# Mutating an antibody against a Meloidogyne NADAR domain-containing protein

The surface covered by this antibody was mostly helical, a patch on a NADAR domain-containing protein from Meloidogyne. Phenylalanine, valine and isoleucine side chains lay there among acids, lysines and asparagines, with a few loop residues completing the site.

The target, possibly one domain of the full protein: MIPFYSTTKEYFQFSNFHLVKFNIEGKVYLSTENYYQSSKAEFFNATNEIIAKISNEKPPIAKSLAHQIEINSPLTKIIDWQAVKVNIMKKGLEAKFSQNHELLNLLLLRRIKLLWKPRHQIPSGRWS

The starting antibody Fv: VH: EVQLVESGGGLVQPGGSLRLSCAASGYTSRFRHINWVRQAPGKGLEWMGWIFTASDYAIYADSVKGRFTFSLDTSKSTAYLQMNSLRAEDTAVYYCARDGGQSPMAYWGQGTLVTVSS VL: DIQMTQSPSSLSASVGDRVTITCKASQNINSYLAWYQQKPGKAPKALIYSASTLQSGVPYRFSGSGSGTDFTLTISSLQPEDFATYYCQQYYSSRVTFGQGTKVEIK

Structure prediction before any mutation:
Amino acid sequence: MIPFYSTTKEYFQFSNFHLVKFNIEGKVYLSTENYYQSSKAEFFNATNEIIAKISNEKPPIAKSLAHQIEINSPLTKIIDWQAVKVNIMKKGLEAKFSQNHELLNLLLLRRIKLLWKPRHQIPSGRWS
Amino acid sequence: EVQLVESGGGLVQPGGSLRLSCAASGYTSRFRHINWVRQAPGKGLEWMGWIFTASDYAIYADSVKGRFTFSLDTSKSTAYLQMNSLRAEDTAVYYCARDGGQSPMAYWGQGTLVTVSS
Amino acid sequence: DIQMTQSPSSLSASVGDRVTITCKASQNINSYLAWYQQKPGKAPKALIYSASTLQSGVPYRFSGSGSGTDFTLTISSLQPEDFATYYCQQYYSSRVTFGQGTKVEIK
């Protein structure tokens, strides 16, 4: 998971809600958020119809639908999800950036820009 | 359609090890639970645990925890059951079963027999 | 773990009979209950999930009901191919458990 969401317009493409297609195991996803939330719904045994809806819905709506499924699930399963969810987000982000070279290049430029002018690009000058 | 085929069963001595395979076809990319269930001769069904196909996260029944390990090779659409320190009471037909979304064990393989005997 | 208790352990019935099998959970499992049929030498076959939803391809003579702790599988008119062992199974918990089984035999 990205440690925190992008806080500037310049890097809106890093948002999990940003619409950019990528493929995971033969299925195309519209955003990292759609992949994450449809995977969450699958973990909580939602119907294939609901999972497909979440996969294709607007990211904020997909998040809300999957949240409702989670809160109606047994506590032990909610706890188990905490162990699984990080790997799901990581897989989604890896696919997003590895399959969209312009986004990968933008990520690399962001890191180079931070190295050259850290006090202009990091208001606090630190990440801790 | 989802099909599951177990393999790797056979005769093994107490204290031995054996690895079972569960080969899936039809769907291998969905985040689903793969359950392992066994049945001793003349007995009922015993759930041994599951693994979630999108990760290495697994839950084990107390009867097998520490001796059995589940794993996945998603590139081969195959789940594995590594059995160590086998005992006579592990003699059973071993099944793998996948959920079908809301259905917890919609698809079952035919089973593979493991016999633990001197 | 959640204990699942089936009644009866076995029963004898004739073709055409209405057969009822019950399953009781040791705690509330909402409707997270499934039923399976197993014939000798064969793998279990899924019949019902979510307490009352028929699996695809299962004949309509099979029905399920109940919620909470008390569940029922009903076969409205027993057929020759229905002589088998039936298992209930909860999946409310991540730690799945089966009932001990109910054997349905020809009278």
């Amino acid at each position: 998971m990205i440690p925190f969401y992008s806080t500037t317009k310049e890097y809106f493409q890093f948002s999990n809600f940003h619409l950019v297609k990528f493929n995971i195991e033969g299925k195309v996803y519209l955003s990292t958020e759609n992949y994450y939330q449809s995977s969450k719904a699958e973990f909580f045994n939602a119907t294939n119809e609901i999972i497909a809806k979440i996969s294709n819905e607007k990211p904020p709506i997909a998040k809300s639908l999957a949240h409702q499924i989670e809160i109606n699930s047994p506590l032990t399963k909610i706890i188990d999800w905490q162990a699984v969810k990080v790997n799901i987000m990581k897989k989604g982000l890896e696919a997003k950036f590895s399959q969209n070279h312009e986004l990968l290049n933008l990520l690399l430029l962001r890191r180079i820009k931070l190295l050259w002018k850290p006090r202009h690009q990091i208001p606090s000058g630190r990440w801790s | 359609e989802v099909q599951l085929v177990e393999s790797g069963g056979g005769l093994v001595q107490p204290g031995g090890s054996l690895r079972l395979s569960c080969a899936a076809s039809g769907y291998t990319s969905r985040f689903r639970h793969i359950n392992w269930v066994r049945q001793a001769p003349g007995k009922g069904l015993e759930w041994m645990g599951w693994i979630f196909t999108a990760s290495d996260y697994a839950i084990y029944a107390d009867s097998v925890k520490g001796r059995f390990t589940f794993s996945l090779d998603t590139s081969k659409s195959t789940a594995y059951l590594q059995m160590n320190s086998l005992r006579a009471e592990d003699t059973a037909v071993y099944y793998c079963a996948r959920d079908g979304g809301q259905s917890p064990m919609a698809y079952w393989g035919q089973g593979t027999l493991v016999t633990v005997s001197s | 773990d959640i204990q699942m208790t089936q009644s009866p352990s076995s029963l004898s019935a004739s073709v055409g009979d209405r057969v009822t099998i019950t399953c009781k959970a040791s705690q509330n499992i909402n409707s997270y209950l499934a039923w399976y049929q197993q014939k000798p030498g064969k793998a279990p076959k899924a019949l019902i999930y979510s307490a009352s939803t028929l699996q695809s391809g299962v004949p309509y003579r099979f029905s399920g009901s109940g919620s909470g702790t008390d569940f029922t599988l009903t076969i409205s008119s027993l057929q020759p191919e229905d002589f088998a062992t039936y298992y209930c199974q909860q999946y409310y918990s991540s730690r799945v458990t089966f009932g001990q089984g109910t054997k349905v035999e020809i009278k």

HC and LC mark the antibody's heavy and light chains, each numbered sequentially rather than by an antibody scheme. Every step mutated the best design so far, called the parent, and was judged against it. All structures and outcomes here were computed, and none was measured in an assay.

## Step 1: HC F31L + LC S94P

HC F31, in CDR-H1, had no consistent contact with the target, while LC S94, in CDR-L3, hydrogen-bonded to target D80. In silico, the pair lowered predicted affinity, and the parent was kept.

The variant could not be placed reliably on the target. Proline lacks serine's hydroxyl and restricts the backbone, which may have mattered, but the two mutations were not separated.

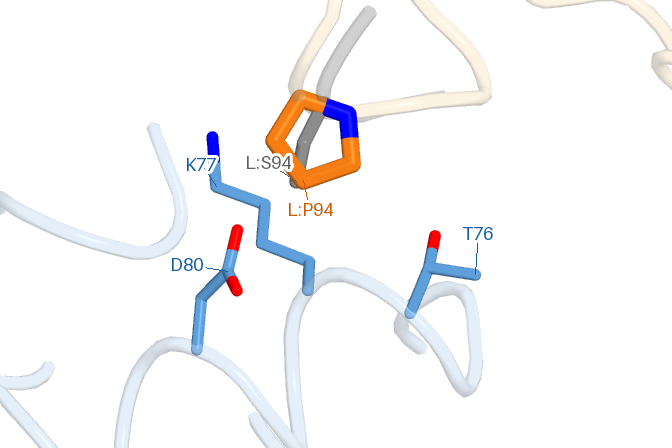
LC S94P is shown with the old side chain in gray, the new one in orange, and target T76, K77 and D80 in blue. These views use one predicted model apiece and draw its polar contacts as dashes; a bond that most other predictions lack is treated as absent in the text.

## Step 2: HC F52Y

HC F52, in CDR-H2, rested against target F43 and V84. With HC F52Y, the antibody was predicted to bind less avidly.

No dependable binding geometry emerged. Tyrosine adds only a hydroxyl, so this hydrophobic spot may have lacked either the room or a hydrogen-bond partner for it.

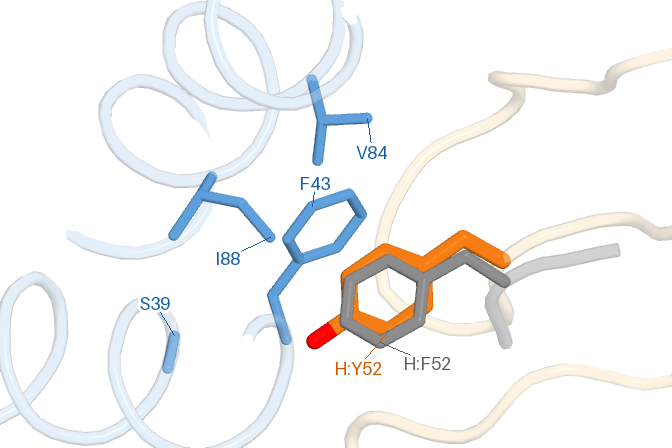
HC F52Y appears beside target S39, F43, V84 and I88.

## Step 3: HC T28L + HC R30D + HC F52I

In CDR-H1, HC T28 had no stable partner and HC R30 just grazed target E25 and E42. HC F52 lay against target F43 and V84. Following these mutations, the antibody was expected to bind less tightly.

Its position on the target was uncertain. Aspartate near two glutamates could be repelled, and isoleucine cannot reproduce a flat ring, though no single mutation could be blamed.

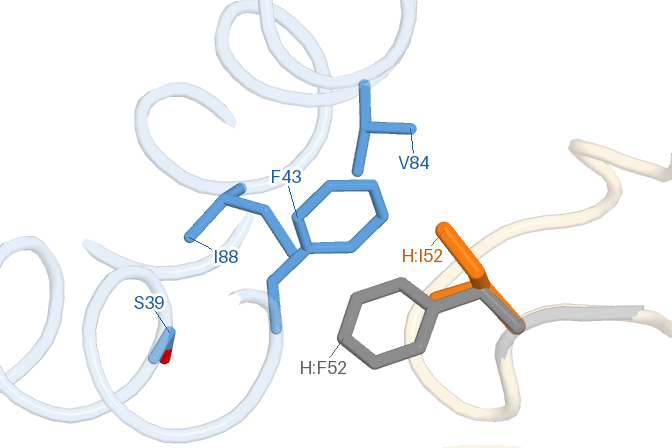
HC F52I, with the variant overlaid on the parent's pose, is shown near target F43, V84 and I88.

## Step 4: HC S29A + HC F31V + HC F52G

Neither HC S29 nor HC F31 engaged the target steadily from CDR-H1, whereas HC F52 met target F43 and V84. In this variant, predicted recognition was poorer.

The modelled complex was too uncertain to read. Glycine removes the side chain and loosens the backbone, so losing the HC F52 ring was a plausible cause, although the other mutations may have contributed.

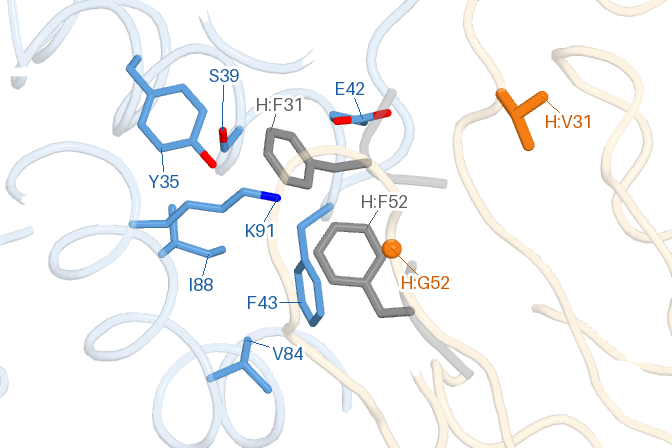
HC F52G and HC F31V are drawn with target residues including E42, F43, V84 and I88.

## Step 5: HC S29Y + HC R32Y

HC S29 made no lasting contact, but its CDR-H1 neighbor HC R32 lay along target E42 and hydrogen-bonded to target N48. In silico, the two tyrosines reduced expected affinity.

No trustworthy pose was found. Arginine's flexible, positive side chain probably suited this acidic, polar area better than a ring, though extra bulk at HC position 29 could also have interfered.

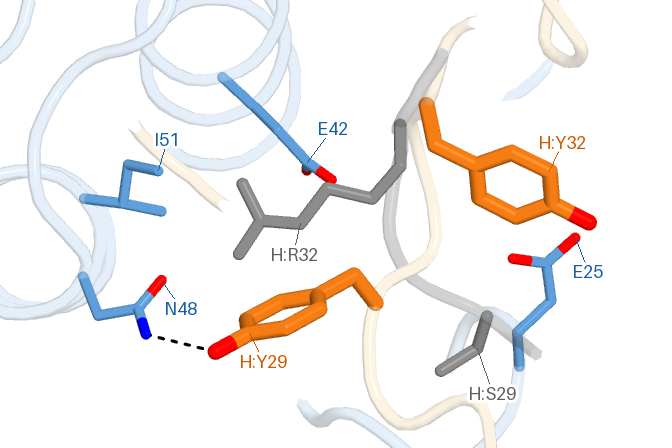
HC R32Y and HC S29Y appear with target E25, E42, N48 and I51.

## Step 6: HC S55F

HC S55, in CDR-H2, only brushed target V84 and N87. With HC S55F, predicted binding was less avid, and the starting design remained the parent.

The variant had no well-defined placement. Phenylalanine may simply have been too large where the loop approached the target helix.

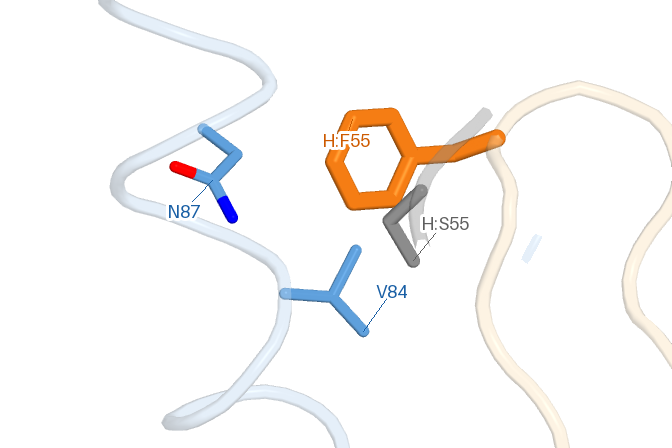
HC S55F is shown next to target V84 and N87.

## Step 7: HC I59N + HC Q102E

HC I59, in CDR-H2, made glancing contact with target D80, and HC Q102, in CDR-H3, leaned on target T47. Following both mutations, the antibody was predicted to bind more tightly, and it became the parent.

HC N59 hydrogen-bonded to target D80, HC E102 stayed against target T47, and the HC A54 backbone gained a hydrogen bond to target K91. An amide pairs well with a carboxylate, but the new glutamate could equally have supplied the benefit.

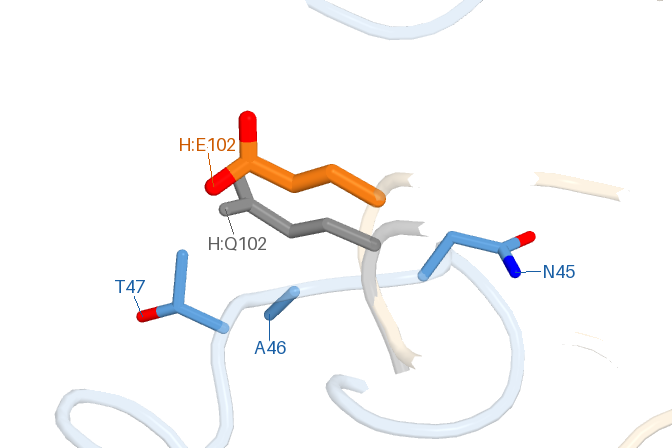
HC Q102E is drawn beside target N45, A46 and T47.

## Step 8: HC H33F

HC H33, in CDR-H1, sat against target F43. In the HC H33F variant, computed recognition was far better, and the mutation was carried forward.

HC F33 touched the same partner. Histidine's polar nitrogens are costly to bury without hydrogen bonds, so an all-carbon ring probably made a better neighbor for the target's phenylalanine.

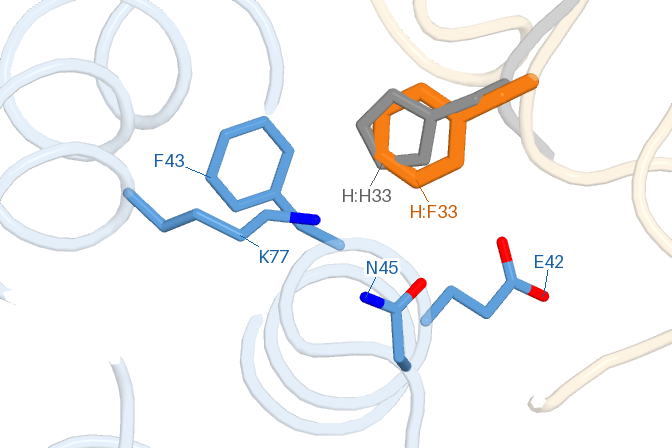
HC H33F appears with target E42, F43, N45 and K77.

## Step 9: HC Y57D + HC D99G

HC Y57, in CDR-H2, spread across target D80, A83 and V84, while HC D99, in CDR-H3, had no regular target contact. In silico, the pair left predicted affinity about unchanged and was not adopted.

HC D57 still touched target V84 and hydrogen-bonded to target N87. HC F52 reached target I88, and the backbones of HC T53 and HC A54 bonded to target K91 and Y35, respectively. Hydrogen bonds disappeared between the HC A54 backbone and target K91, HC N59 and target D80, and the LC S94 backbone and target T76. Gains and losses apparently balanced.

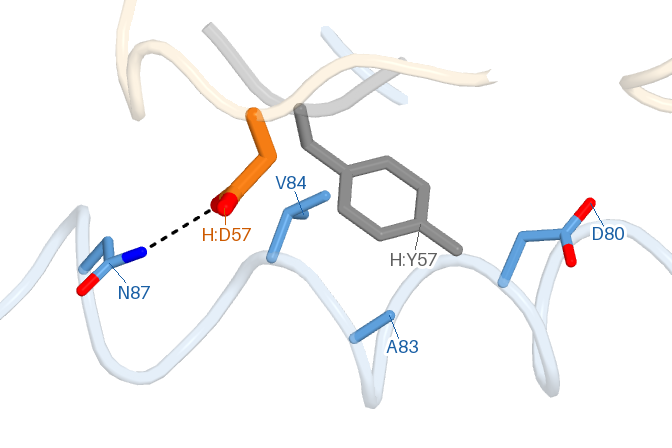
HC Y57D is shown with target D80, A83, V84 and N87.

## Step 10: HC Y57D

Here only HC Y57 changed, giving up the ring that covered target D80, A83 and V84. With HC Y57D alone, the antibody was expected to bind far less avidly.

Aspartate again met target V84 and bonded to target N87, while the LC S94 backbone lost its bond to target T76. In this setting, the new hydrogen bond seemingly could not repay the lost packing. Comparison with step 9 implied that HC D99G had compensated, presumably indirectly.

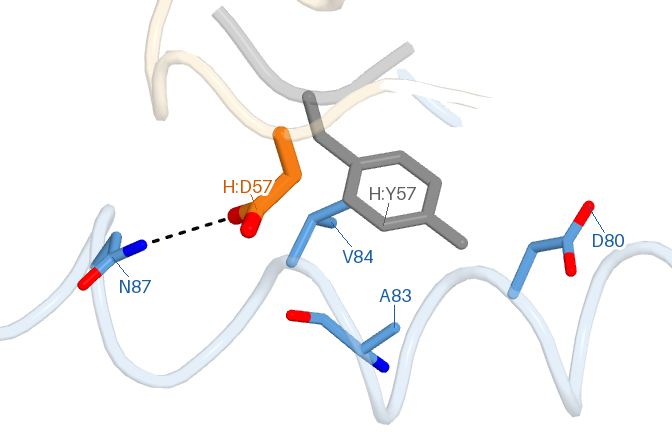
HC Y57D is drawn against target D80, A83, V84 and N87.

## Step 11: HC A54G + HC S55L

In the parent's CDR-H2, the HC A54 backbone hydrogen-bonded to target K91, and HC S55 nestled against target N87 and I88. Following these mutations, modelled binding was much less tight.

The new contacts could not be established. Leucine may have crowded the helix, as suspected for phenylalanine earlier, or glycine may have made the loop too mobile.

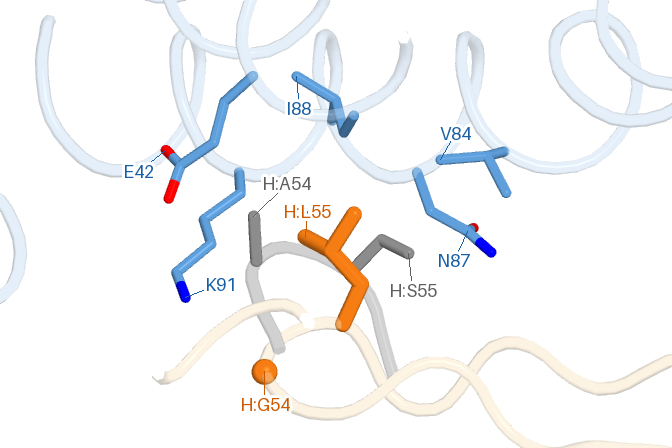
HC S55L and HC A54G appear near target V84, N87, I88 and K91.

## Step 12: HC R30K

In this parent, HC R30 formed a salt bridge from CDR-H1 to target E42. In the HC R30K variant, predicted recognition was essentially intact, and the parent kept its arginine.

Lysine lay against target E42 and preserved the salt bridge, suggesting that positive charge mattered more than the exact group carrying it.

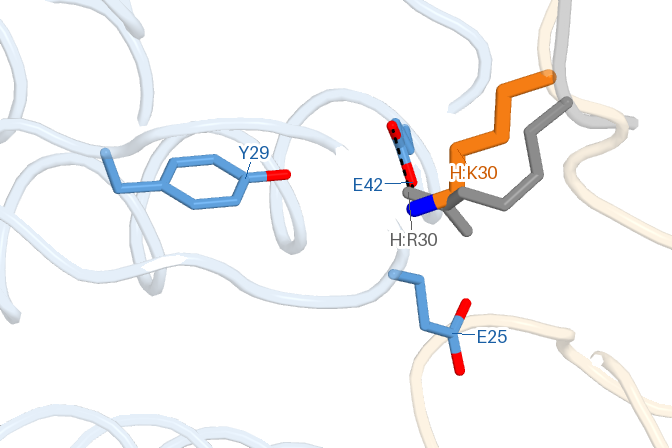
HC R30K is shown with target E25, Y29 and E42.

## Step 13: HC F33L + LC S93E

HC F33 pressed against target F43, and LC S93, in CDR-L3, skimmed target T76. In silico, the pair sharply lowered predicted affinity.

No reliable complex was obtained. Leucine is hydrophobic but may have matched target F43 less well than a ring. The added light-chain charge could also have been responsible.

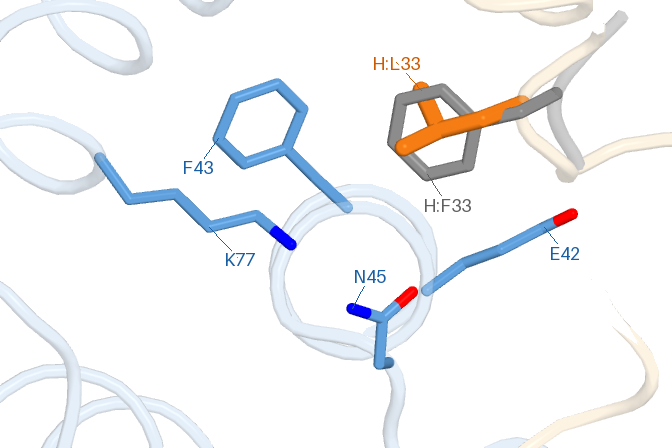
HC F33L is drawn beside target E42, F43, N45 and K77.

## Step 14: HC S55D + LC Y92P + LC S94D

HC S55 touched target N87 and I88. In CDR-L3, LC Y92 rested on target P74, while LC S94 hydrogen-bonded to target D80 and met target T76 through packing and a backbone hydrogen bond. With all three mutations, predicted binding was far less avid.

The antibody's placement was unresolved. Possible causes included a charge beside hydrophobic target I88, loss of the tyrosine ring, and repulsion between LC D94 and target D80.

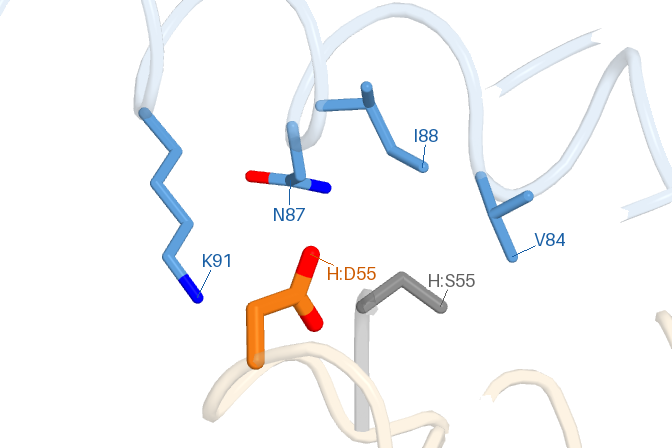
HC S55D appears with target V84, N87, I88 and K91.

## Step 15: HC Y57D + HC A58P + HC N59I

Along CDR-H2, HC Y57 covered target D80, A83 and V84, HC A58 had no persistent contact, and HC N59 hydrogen-bonded to target D80. Following these mutations, the antibody was predicted to bind more tightly, and it replaced the parent.

HC D57 touched target V84 and bonded to target N87, the restored HC I59 lay against target D80, and HC F52 reached target I88. The LC S94 backbone lost its bond to target T76, and HC P58 made no consistent contact. Since HC Y57D alone had fared so badly, one or both neighbors evidently changed its setting. Proline may have stiffened the loop, or isoleucine may have replaced some of tyrosine's packing.

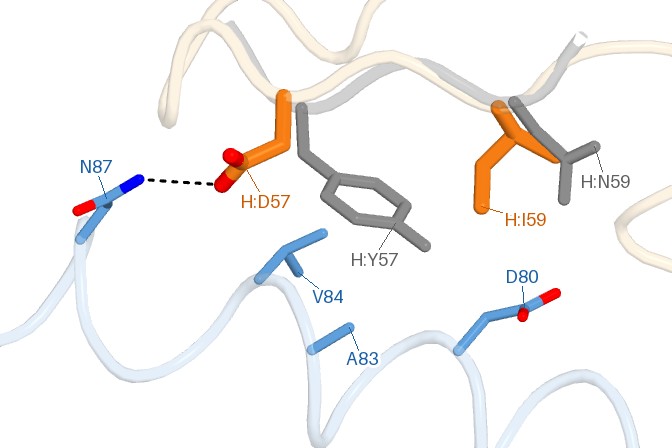
HC Y57D and HC N59I are shown with target D80, A83, V84 and N87.

## Step 16: HC R32F + HC D57E + HC E102F

HC R32 ran along target E42 and hydrogen-bonded to target N48 and the backbone of target A46. HC D57 engaged target V84 and N87, and HC E102 touched target T47. In this variant, computed recognition was far poorer, and the parent stayed.

There was no credible pose to inspect. Phenylalanine cannot make arginine's hydrogen bonds, a likely cost, although the longer acid or the CDR-H3 ring might also have fitted badly.

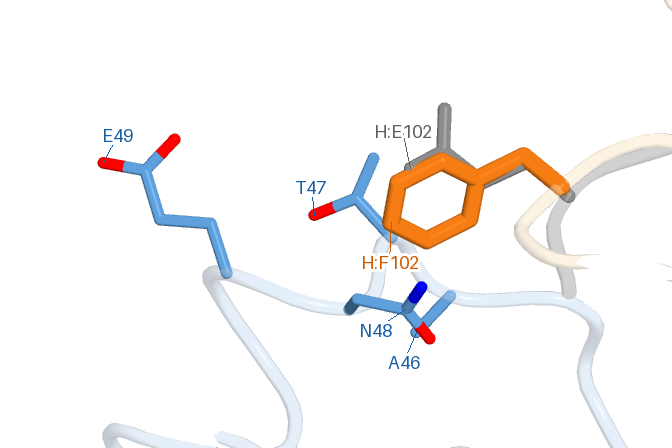
HC E102F, with the variant overlaid on the parent's pose, appears near target A46, T47, N48 and E49.

## The best design

The step 15 design carried HC H33F + HC Y57D + HC A58P + HC Q102E relative to the start. It was predicted to bind far better than the starting antibody, with a confidently modelled interface.

Its sequence: VH: EVQLVESGGGLVQPGGSLRLSCAASGYTSRFRFINWVRQAPGKGLEWMGWIFTASDDPIYADSVKGRFTFSLDTSKSTAYLQMNSLRAEDTAVYYCARDGGESPMAYWGQGTLVTVSS VL: DIQMTQSPSSLSASVGDRVTITCKASQNINSYLAWYQQKPGKAPKALIYSASTLQSGVPYRFSGSGSGTDFTLTISSLQPEDFATYYCQQYYSSRVTFGQGTKVEIK

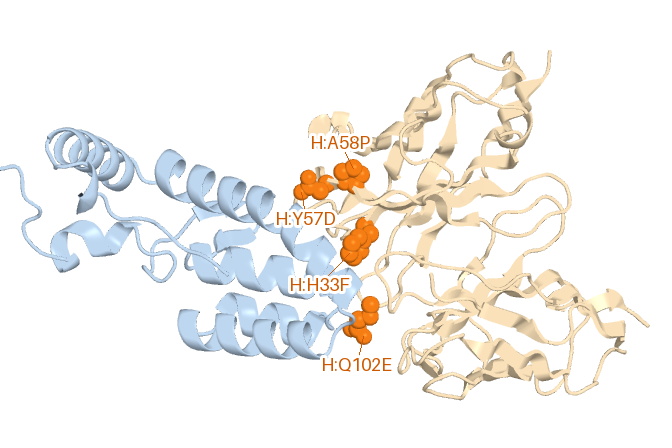
The whole final complex is shown with the target in pale blue, the antibody in pale orange, and side chains that differ from the start as orange spheres.

## What this target wants from a binder

The predictions favored a nonpolar, aromatic center: HC F33, W50 and F52 around target F43, with HC F52 also reaching target V84 and I88. Phenylalanine at HC position 33 was the clearest single gain, and every variant that replaced HC F52 fared worse.

Around that center, they favored complementary charges and hydrogen bonds. HC R30 paired with target E25 and E42, and lysine served about as well when tried. HC R32 bonded to target A46 and N48, and HC D56 formed a salt bridge with target K91. HC E102 met target T47, while LC Y92 offered a ring to target P74 and LC S94 a small polar partner to target D80.

Along the target helix, the predictions favored a small, neutral serine at HC position 55. Aspartate at HC position 57, bonded to target N87, did best together with HC P58 and I59. They argued against installing that aspartate alone, adding a hydroxyl to HC F52, or putting bulk at HC position 55. Less certainly, because those mutations came in groups, they also disfavored rings in place of HC R32, prolines at LC positions 92 and 94, and new acids at HC position 30 or LC position 94, which faced the target's own carboxylates.